# Editing a minibinder against an Exiguobacterium WYL domain protein

The target is a WYL domain-containing protein from Exiguobacterium.

Target sequence: MTPHGLLYEDLVIIINRAIVKNRKLLVQIGQQSPVVFSPVSVFHDFEDGRKNVIGFTDKRLWSFRIDRLSTIKMTTSERVIYPYTQAFRIPTAARPQKIILRFHLETVSLAHQSKLRARLERETAHLQKQIDVEANGWCFTCTICDPFATLPWIKSFGALVEIIEPSSLRERMIAQLQTMQKRYAEVT

Starting binder: SEEEAKKALKEFEEILEKGDDITFEDLEKLAELAYKYPEEINKYYSPQEIRAILFKILKRLQN

This is the structural model for those sequences.
């Protein structure tokens, strides 16, 4: 554990307090000009591996990585936010959760497996992960804060990938597949 | 109503099909549809999935 985790926690605390108090923030990223920002939600982004904040500038929706902040100050002005930002208000789980995926590759050519492996490595380069070679494919394991946010990414592998853990994510995928099957089975 | 919700899902998916052509205005519409018609849209996209999709689009638009 490093001092860097404490920096993230301090910034997250200030941002969350502004959300609770319904206040705008004055934020600066690097040496850019400070901007006034109405924070909506803090979450851990699967794809960049960092805590992010999304909110609203004077002009539109905006997001940034919290670890990129050089300064932050709570103002006395009330936030300007809109109801549709509710889609971003679901909090990221506080504790990391393990996901386990099985890639079924027995019918996939070696050339295609190589391309798929390169894609997997590239898209998960920021994660602490383990990929075990099995008789008929790969077993991918990693730890992330918001497993449900990975569903679009998992689905992008099509039928090659099976969710093994967590069971809540596996069951969500099954439920979605059943809904899609019913949609295709309807005759009109 | 169910008719409005089914139209909303259709519009949601049509916007998503734009891919790299999705604009900030489209992004706001996606978020509005998901907020207003969760019962139909959440059959296919969980709230966490929607957040991941919308955020990825936003990051692309910011760059």
């Amino acid at each position: 554990m490093t001092p860097h985790g404490l920096l993230y926690e301090d910034l997250v605390i200030i941002i969350n307090r502004a959300i609770v108090k319904n206040r705008k923030l004055l934020v600066q990223i690097g040496q850019q000009s400070p901007v006034v920002f109405s924070p909506v939600s803090v979450f851990h982004d699967f794809e960049d591996g960092r805590k992010n904040v999304i909110g609203f500038t004077d002009k539109r929706l905006w997001s940034f990585r919290i670890d990129r902040l050089s300064t932050i100050k709570m103002t006395t002005s009330e936030r300007v936010i809109y109801p549709y930002t509710q889609a971003f208000r679901i909090p990221t789980a506080a504790r990391p959760q393990k996901i386990i995926l099985r890639f079924h590759l027995e019918t996939v050519s070696l050339a295609h497996q190589s391309k798929l492996r390169a894609r997997l490595e590239r898209e998960t380069a920021h994660l602490q992960k383990q990929i075990d070679v099995e008789a008929n494919g790969w077993c991918f394991t990693c730890t992330i804060c918001d497993p449900f946010a990975t569903l679009p990414w998992i689905k992008s592998f099509g039928a090659l990938v099976e969710i093994i853990e967590p069971s809540s994510l596996r069951e969500r995928m099954i439920a979605q597949l059943q809904t899609m099957q019913k949609r295709y089975a309807e005759v009109t | 109503s169910e008719e409005e919700a089914k139209k909303a899902l259709k519009e949601f998916e049509e916007i998503l099909e734009k891919g790299d052509d999705i604009t900030f205005e489209d992004l706001e519409k996606l978020a509005e549809l998901a907020y207003k018609y969760p019962e139909e849209i959440n059959k296919y996209y969980s709230p966490q999935e929607i957040r991941a999709i919308l955020f990825k689009i936003l990051k692309r638009l910011q760059n």

All structures and outcomes here are computed, with each effect judged by comparing predicted interfaces rather than by experiment.

## Round 1

E32R, L58M and Q62R together reduce predicted binding, so the starting binder remains the incumbent, the best design so far. R32 still rests on target Y84, and M58 adds target S63 to the leucine's contacts. R62 keeps the hydrogen bonds to target S63 but stops packing against it. These small shifts don't clearly explain the loss.

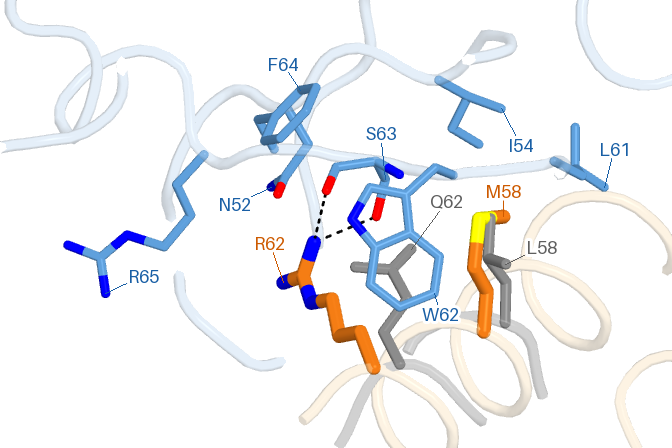
L58M and Q62R near target L61, W62 and S63, with old side chains gray, new ones orange and target residues blue. Here and below, any dashes link polar atoms that lie close in one sampled model; the text goes by what most predictions agree on, which may be fewer bonds.

## Round 2

F24L with R51N is predicted to destabilize the complex greatly, leaving no reliable pose. In the incumbent, F24 lies against target R60 and W62, while R51 forms a salt bridge with target D146 and hydrogen-bonds to the target backbone at I90. Both replacements are smaller and asparagine is uncharged, so either could be responsible.

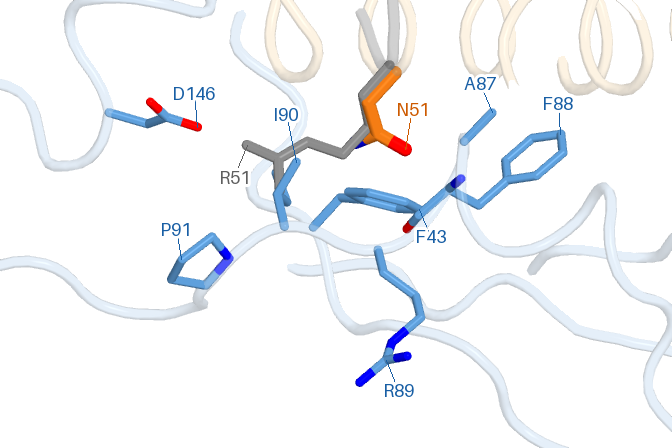
R51N beside target F88, I90 and D146.

## Round 3

With E25D, N42D and L54T, predicted binding is essentially unchanged, and the incumbent stays. D25 and D42 form new salt bridges with target R60 and R172 respectively, and T54 still touches target F88. Exposed charge pairs compete with water, which may be why they add so little.

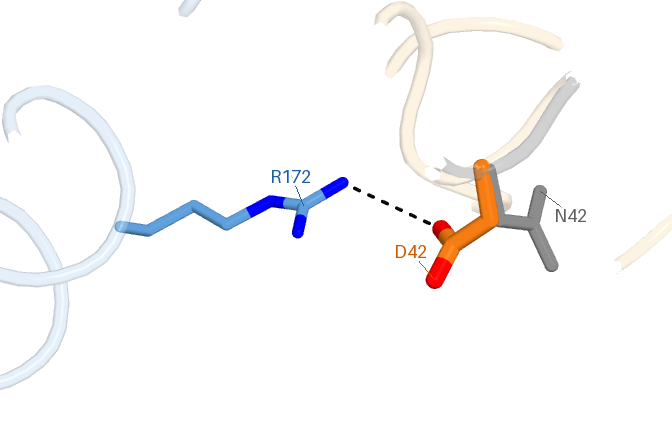
N42D beside target R172.

## Round 4

L27F, A52I and L58M sharply reduce predicted binding. The model cannot place this variant with confidence. The incumbent's L27 meets target L61 and its A52 meets target A149, so larger side chains may crowd those spots. M58 still allowed a pose in round 1, making it a less likely sole cause.

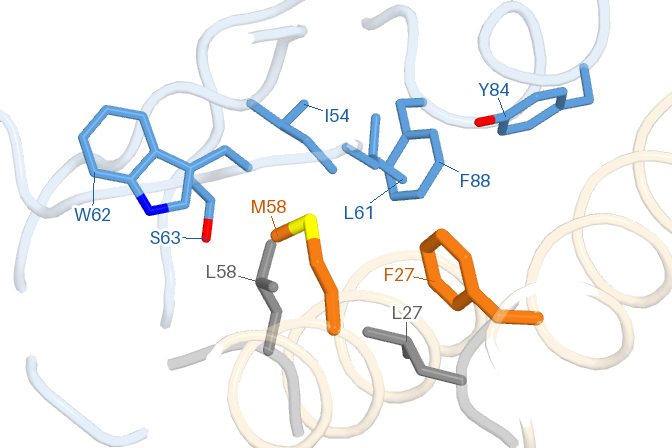
L58M and L27F near target I54, L61 and W62.

## Round 5

F24L, S46Q and Q62K are predicted to destabilize the complex severely. No dependable pose emerges. Binder S46 only grazes the target, whereas Q62 hydrogen-bonds to both the backbone and side chain of target S63. F24L recurs from round 2, which is suggestive but does not isolate it.

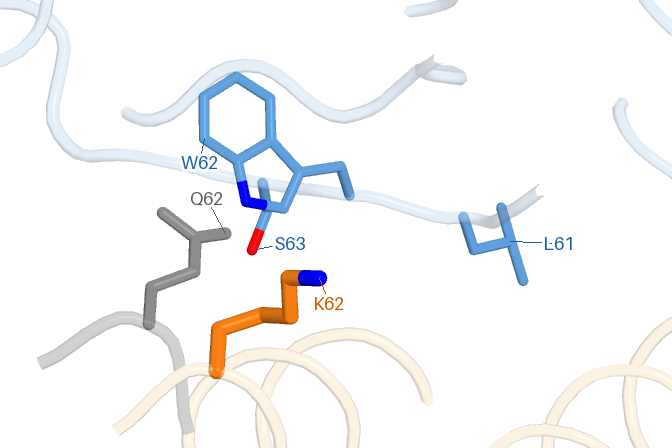
Q62K near target W62 and S63.

## Round 6

Pairing F24L with L58Y leaves predicted binding much reduced, and the binder's placement is uncertain. L58 normally nestles among target I54, L61 and W62, where tyrosine may be too bulky. Every F24L variant so far has lost its pose, hinting that target R60 and W62 favor an aromatic partner.

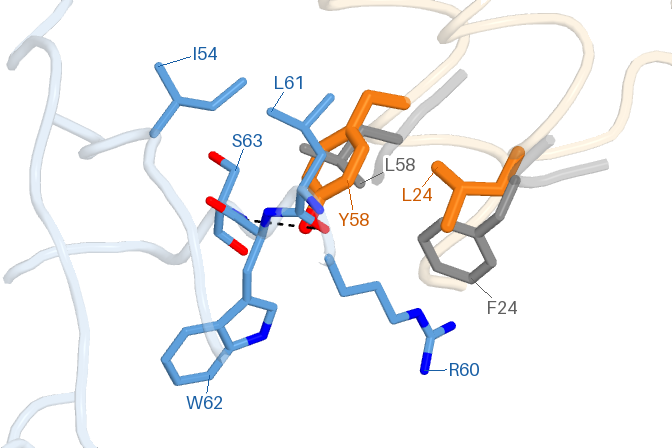
L58Y and F24L near target I54, R60, L61 and W62.

## Round 7

Y45K, I53V and Q62M bring a large drop in predicted binding. With no trustworthy pose, only the old contacts offer clues. Valine has less reach than I53 toward target P152, and methionine cannot reproduce Q62's side-chain hydrogen bonding. Y45 hardly meets the target but might support the binder's own fold.

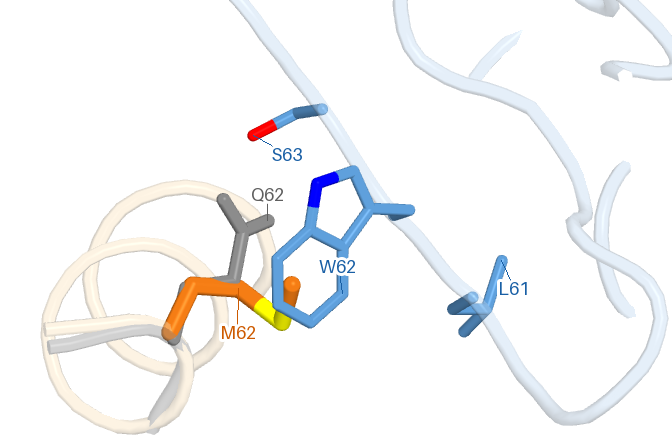
Q62M near target W62 and S63, with the variant overlaid on the earlier design's pose.

## Round 8

A31L with E32Y is predicted to stabilize the complex, and this variant becomes the incumbent. A31 touched only target Y84, while leucine also reaches target F88. Y32 merely brushes Y84, and binder E28 loses its contact there. Better hydrophobic filling beside the target's aromatic rings is the likely gain, though neither edit is tested alone.

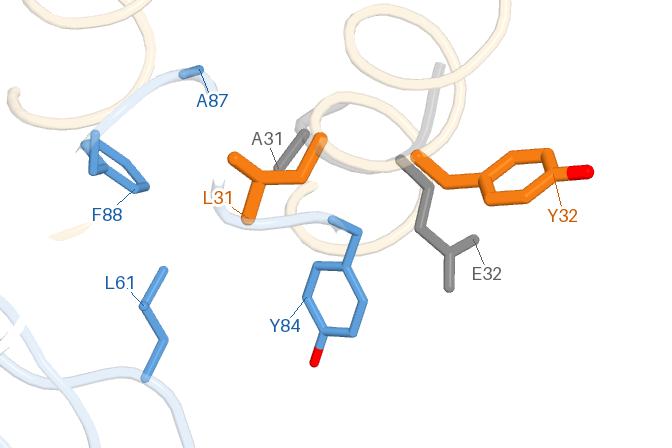
A31L and E32Y beside target Y84 and F88.

## Round 9

L9E, F24W and L31M improve predicted binding, and all are carried forward. E9 takes over the salt bridge to target R183 from binder E13. W24 offers a larger ring to target R60 and W62. Flexible M31 keeps target Y84 and F88 and adds L61 and T85, while binder Y32 settles onto Y84. Fuller packing plausibly helps, but the credit cannot be divided.

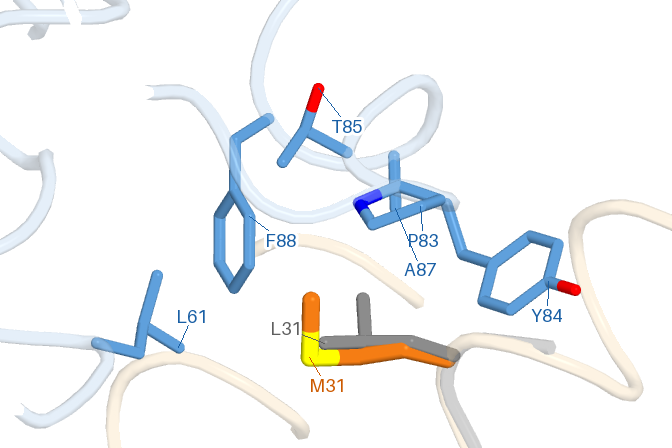
L31M among target L61, Y84, T85 and F88.

## Round 10

N42S with F55K is predicted to destabilize the complex heavily, and no convincing pose remains. Binder N42 hydrogen-bonds to target R172 through its backbone, which serine could also do. Suspicion therefore falls on F55K, which puts a charge where a ring packed against target F43, D45, N52 and I54.

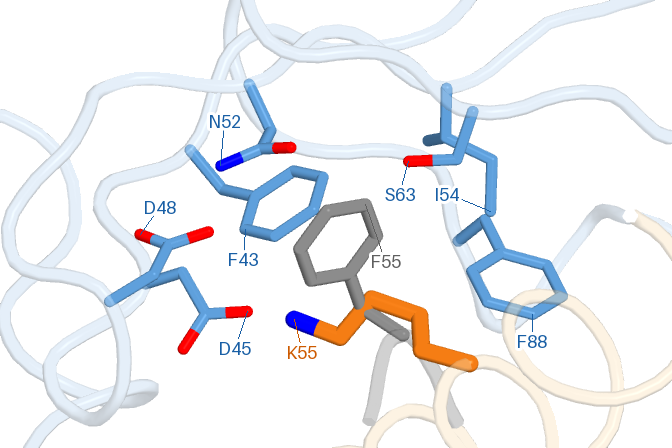
F55K near target F43, D45, N52 and I54.

## Round 11

After L27N, K43E and E49A, predicted binding is greatly reduced. None of the new residues holds a steady contact. L27 and K43 were marginal at the interface, but E49 packed against target L151 and P152, paired with target K155 and hydrogen-bonded to target Q176. Losing that network probably matters, although polar N27 could also disturb the binder's core.

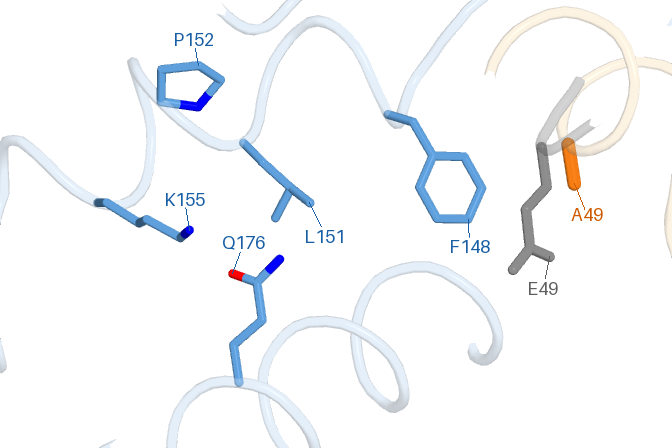
E49A near target L151, P152, K155 and Q176.

## Round 12

Y32L and F55L are predicted to destabilize the complex. L32 keeps its contact with target Y84. L55 holds target F43 and picks up F88, but gives up D45, N52 and I54, and binder Q62 loses a hydrogen bond to target S63. Together with round 10, this suggests that the site suits phenylalanine's broad, flat ring.

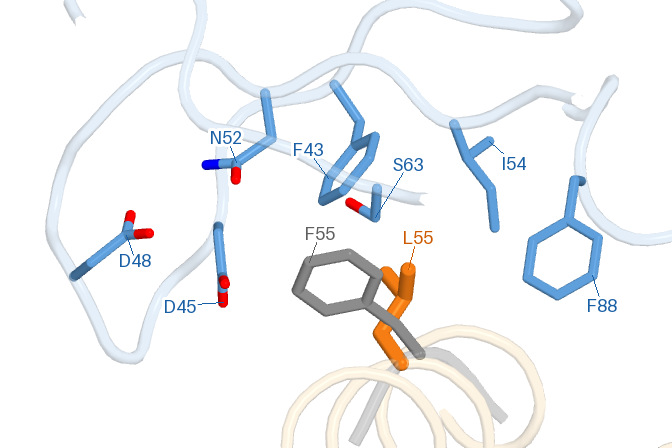
F55L near target F43, N52, I54 and F88.

## Round 13

Predicted binding is reduced by E9D, Y44M and Q62Y. D9 preserves the salt bridge to target R183. M44 still lies along target T179, M180 and R183, but lacks tyrosine's hydrogen bond to that arginine. Y62 trades its bonds to target S63 for one to the target backbone at L61. These polar losses may outweigh the new contacts.

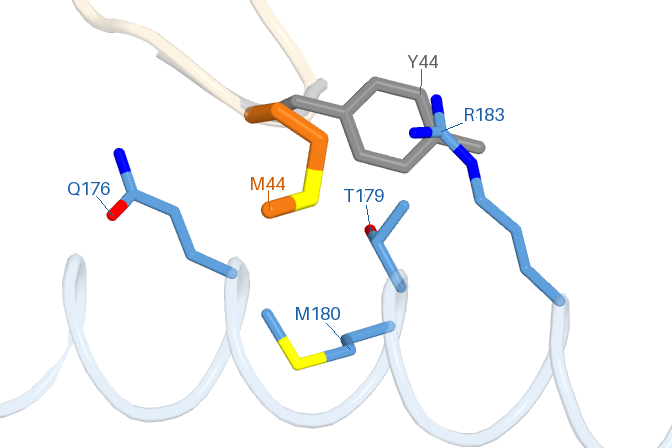
Y44M beside target Q176, T179, M180 and R183.

## Round 14

E28Q, Y35P and S46D leave predicted binding about the same, so the incumbent stands. D46 gains packing on target F148, a salt bridge to target R172 and a hydrogen bond to target Q176. Q28 makes no lasting contact, and P35 shifts from target Y84 to Q86. Proline may strain the helix and offset the gains, but an added R172 salt bridge brought no net benefit in round 3 either.

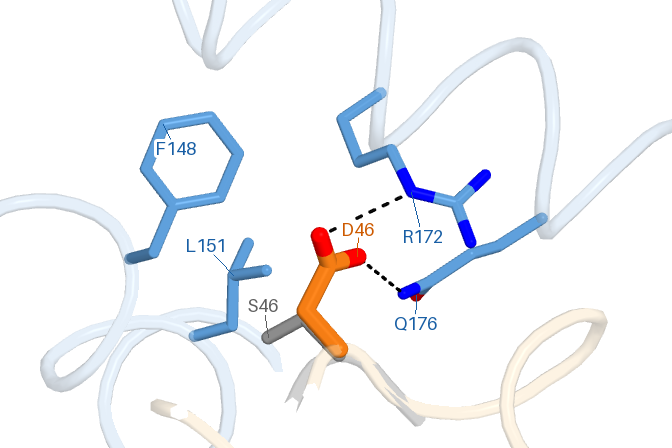
S46D near target F148, R172 and Q176.

## Round 15

M31L, Y32E and R51N are predicted to destabilize the complex substantially. L31 loses target L61 and T85, and E32 only skims target Y84. N51 finds backbone hydrogen bonds at target A87, F88 and R89, but loses the I90 bond and the D146 salt bridge. R51N also featured in round 2's large drop, so arginine's reach and charge probably matter.

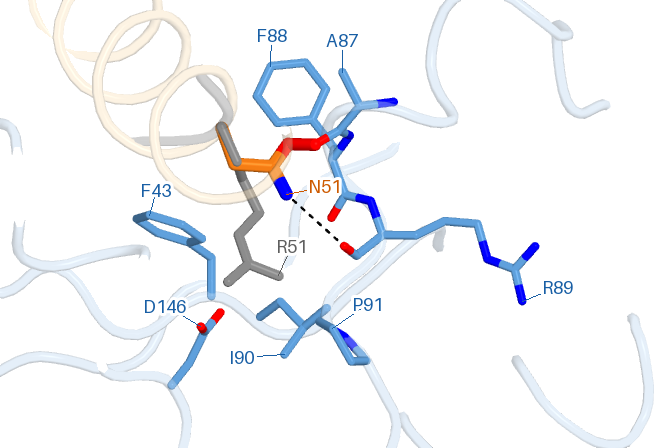
R51N near target A87, F88, R89 and D146.

## Round 16

With E28A and E49Y, predicted binding falls steeply, and the model finds no credible pose. Binder E28 has only a faint contact with target Y82, making E49Y the likelier cause. Like alanine in round 11, tyrosine offers no negative charge to target K155.

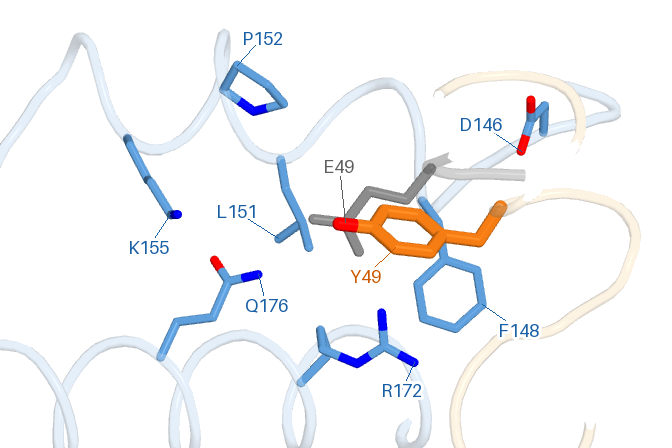
E49Y near target L151, P152, K155 and Q176.

## Round 17

E9L, W24N and M31A strongly reduce predicted binding. L9 lets go of target R183, though binder E13 resumes that salt bridge. N24 keeps target R60 but loses W62, and A31 retains only target Y84. L9 and A31 were both in the starting binder, so N24 is the only untried residue, and it again takes the ring away from position 24.

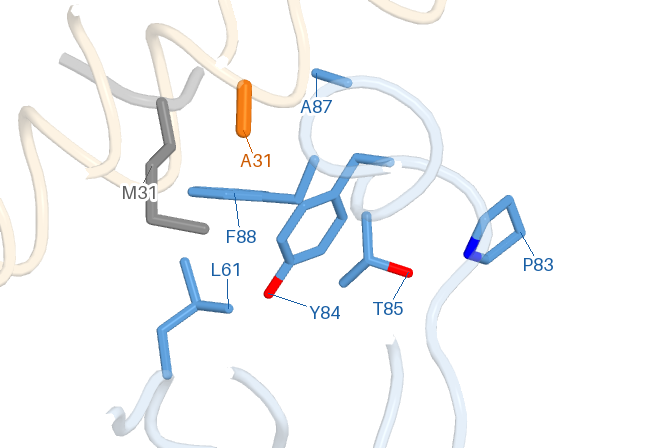
M31A near target L61, Y84, T85 and F88.

## What the predictions favor

The best design is the round 9 incumbent, which carries L9E, F24W, A31M and E32Y relative to the start and has a confidently modelled interface. Its predicted binding is far better than the starting binder's.

Final binder: SEEEAKKAEKEFEEILEKGDDITWEDLEKLMYLAYKYPEEINKYYSPQEIRAILFKILKRLQN

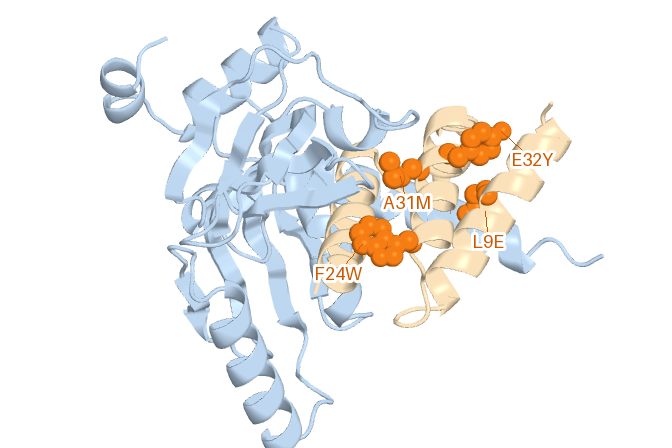
The whole final complex, with the target pale blue, the binder pale orange and side chains that differ from the start as orange spheres.

Edits always came in groups, so preferences at single positions are inferences. For packing, the predictions favor an aromatic at binder position 24 against target R60 and W62, a long hydrophobic side chain at 31 reaching target L61, Y84 and F88, and phenylalanine at 55 by target F43 and I54. Leucine suits 58, beside target L61 and W62.

For polar contacts, they favor binder E49 facing target K155 and Q176, R51 reaching target D146, and Q62 bonding to target S63. Binder Y44 and a nearby acidic residue, E9 in the final design, complement target R183.

The changes to avoid are shrinking 24 or 55, removing the charge at 49 or 51, and replacing Q62. Extra bulk at 27, 52 or 58 also looks risky. Variants with added salt bridges to target R60 or R172 show no net predicted gain, whereas both improvements come with fuller packing around target Y84 and F88.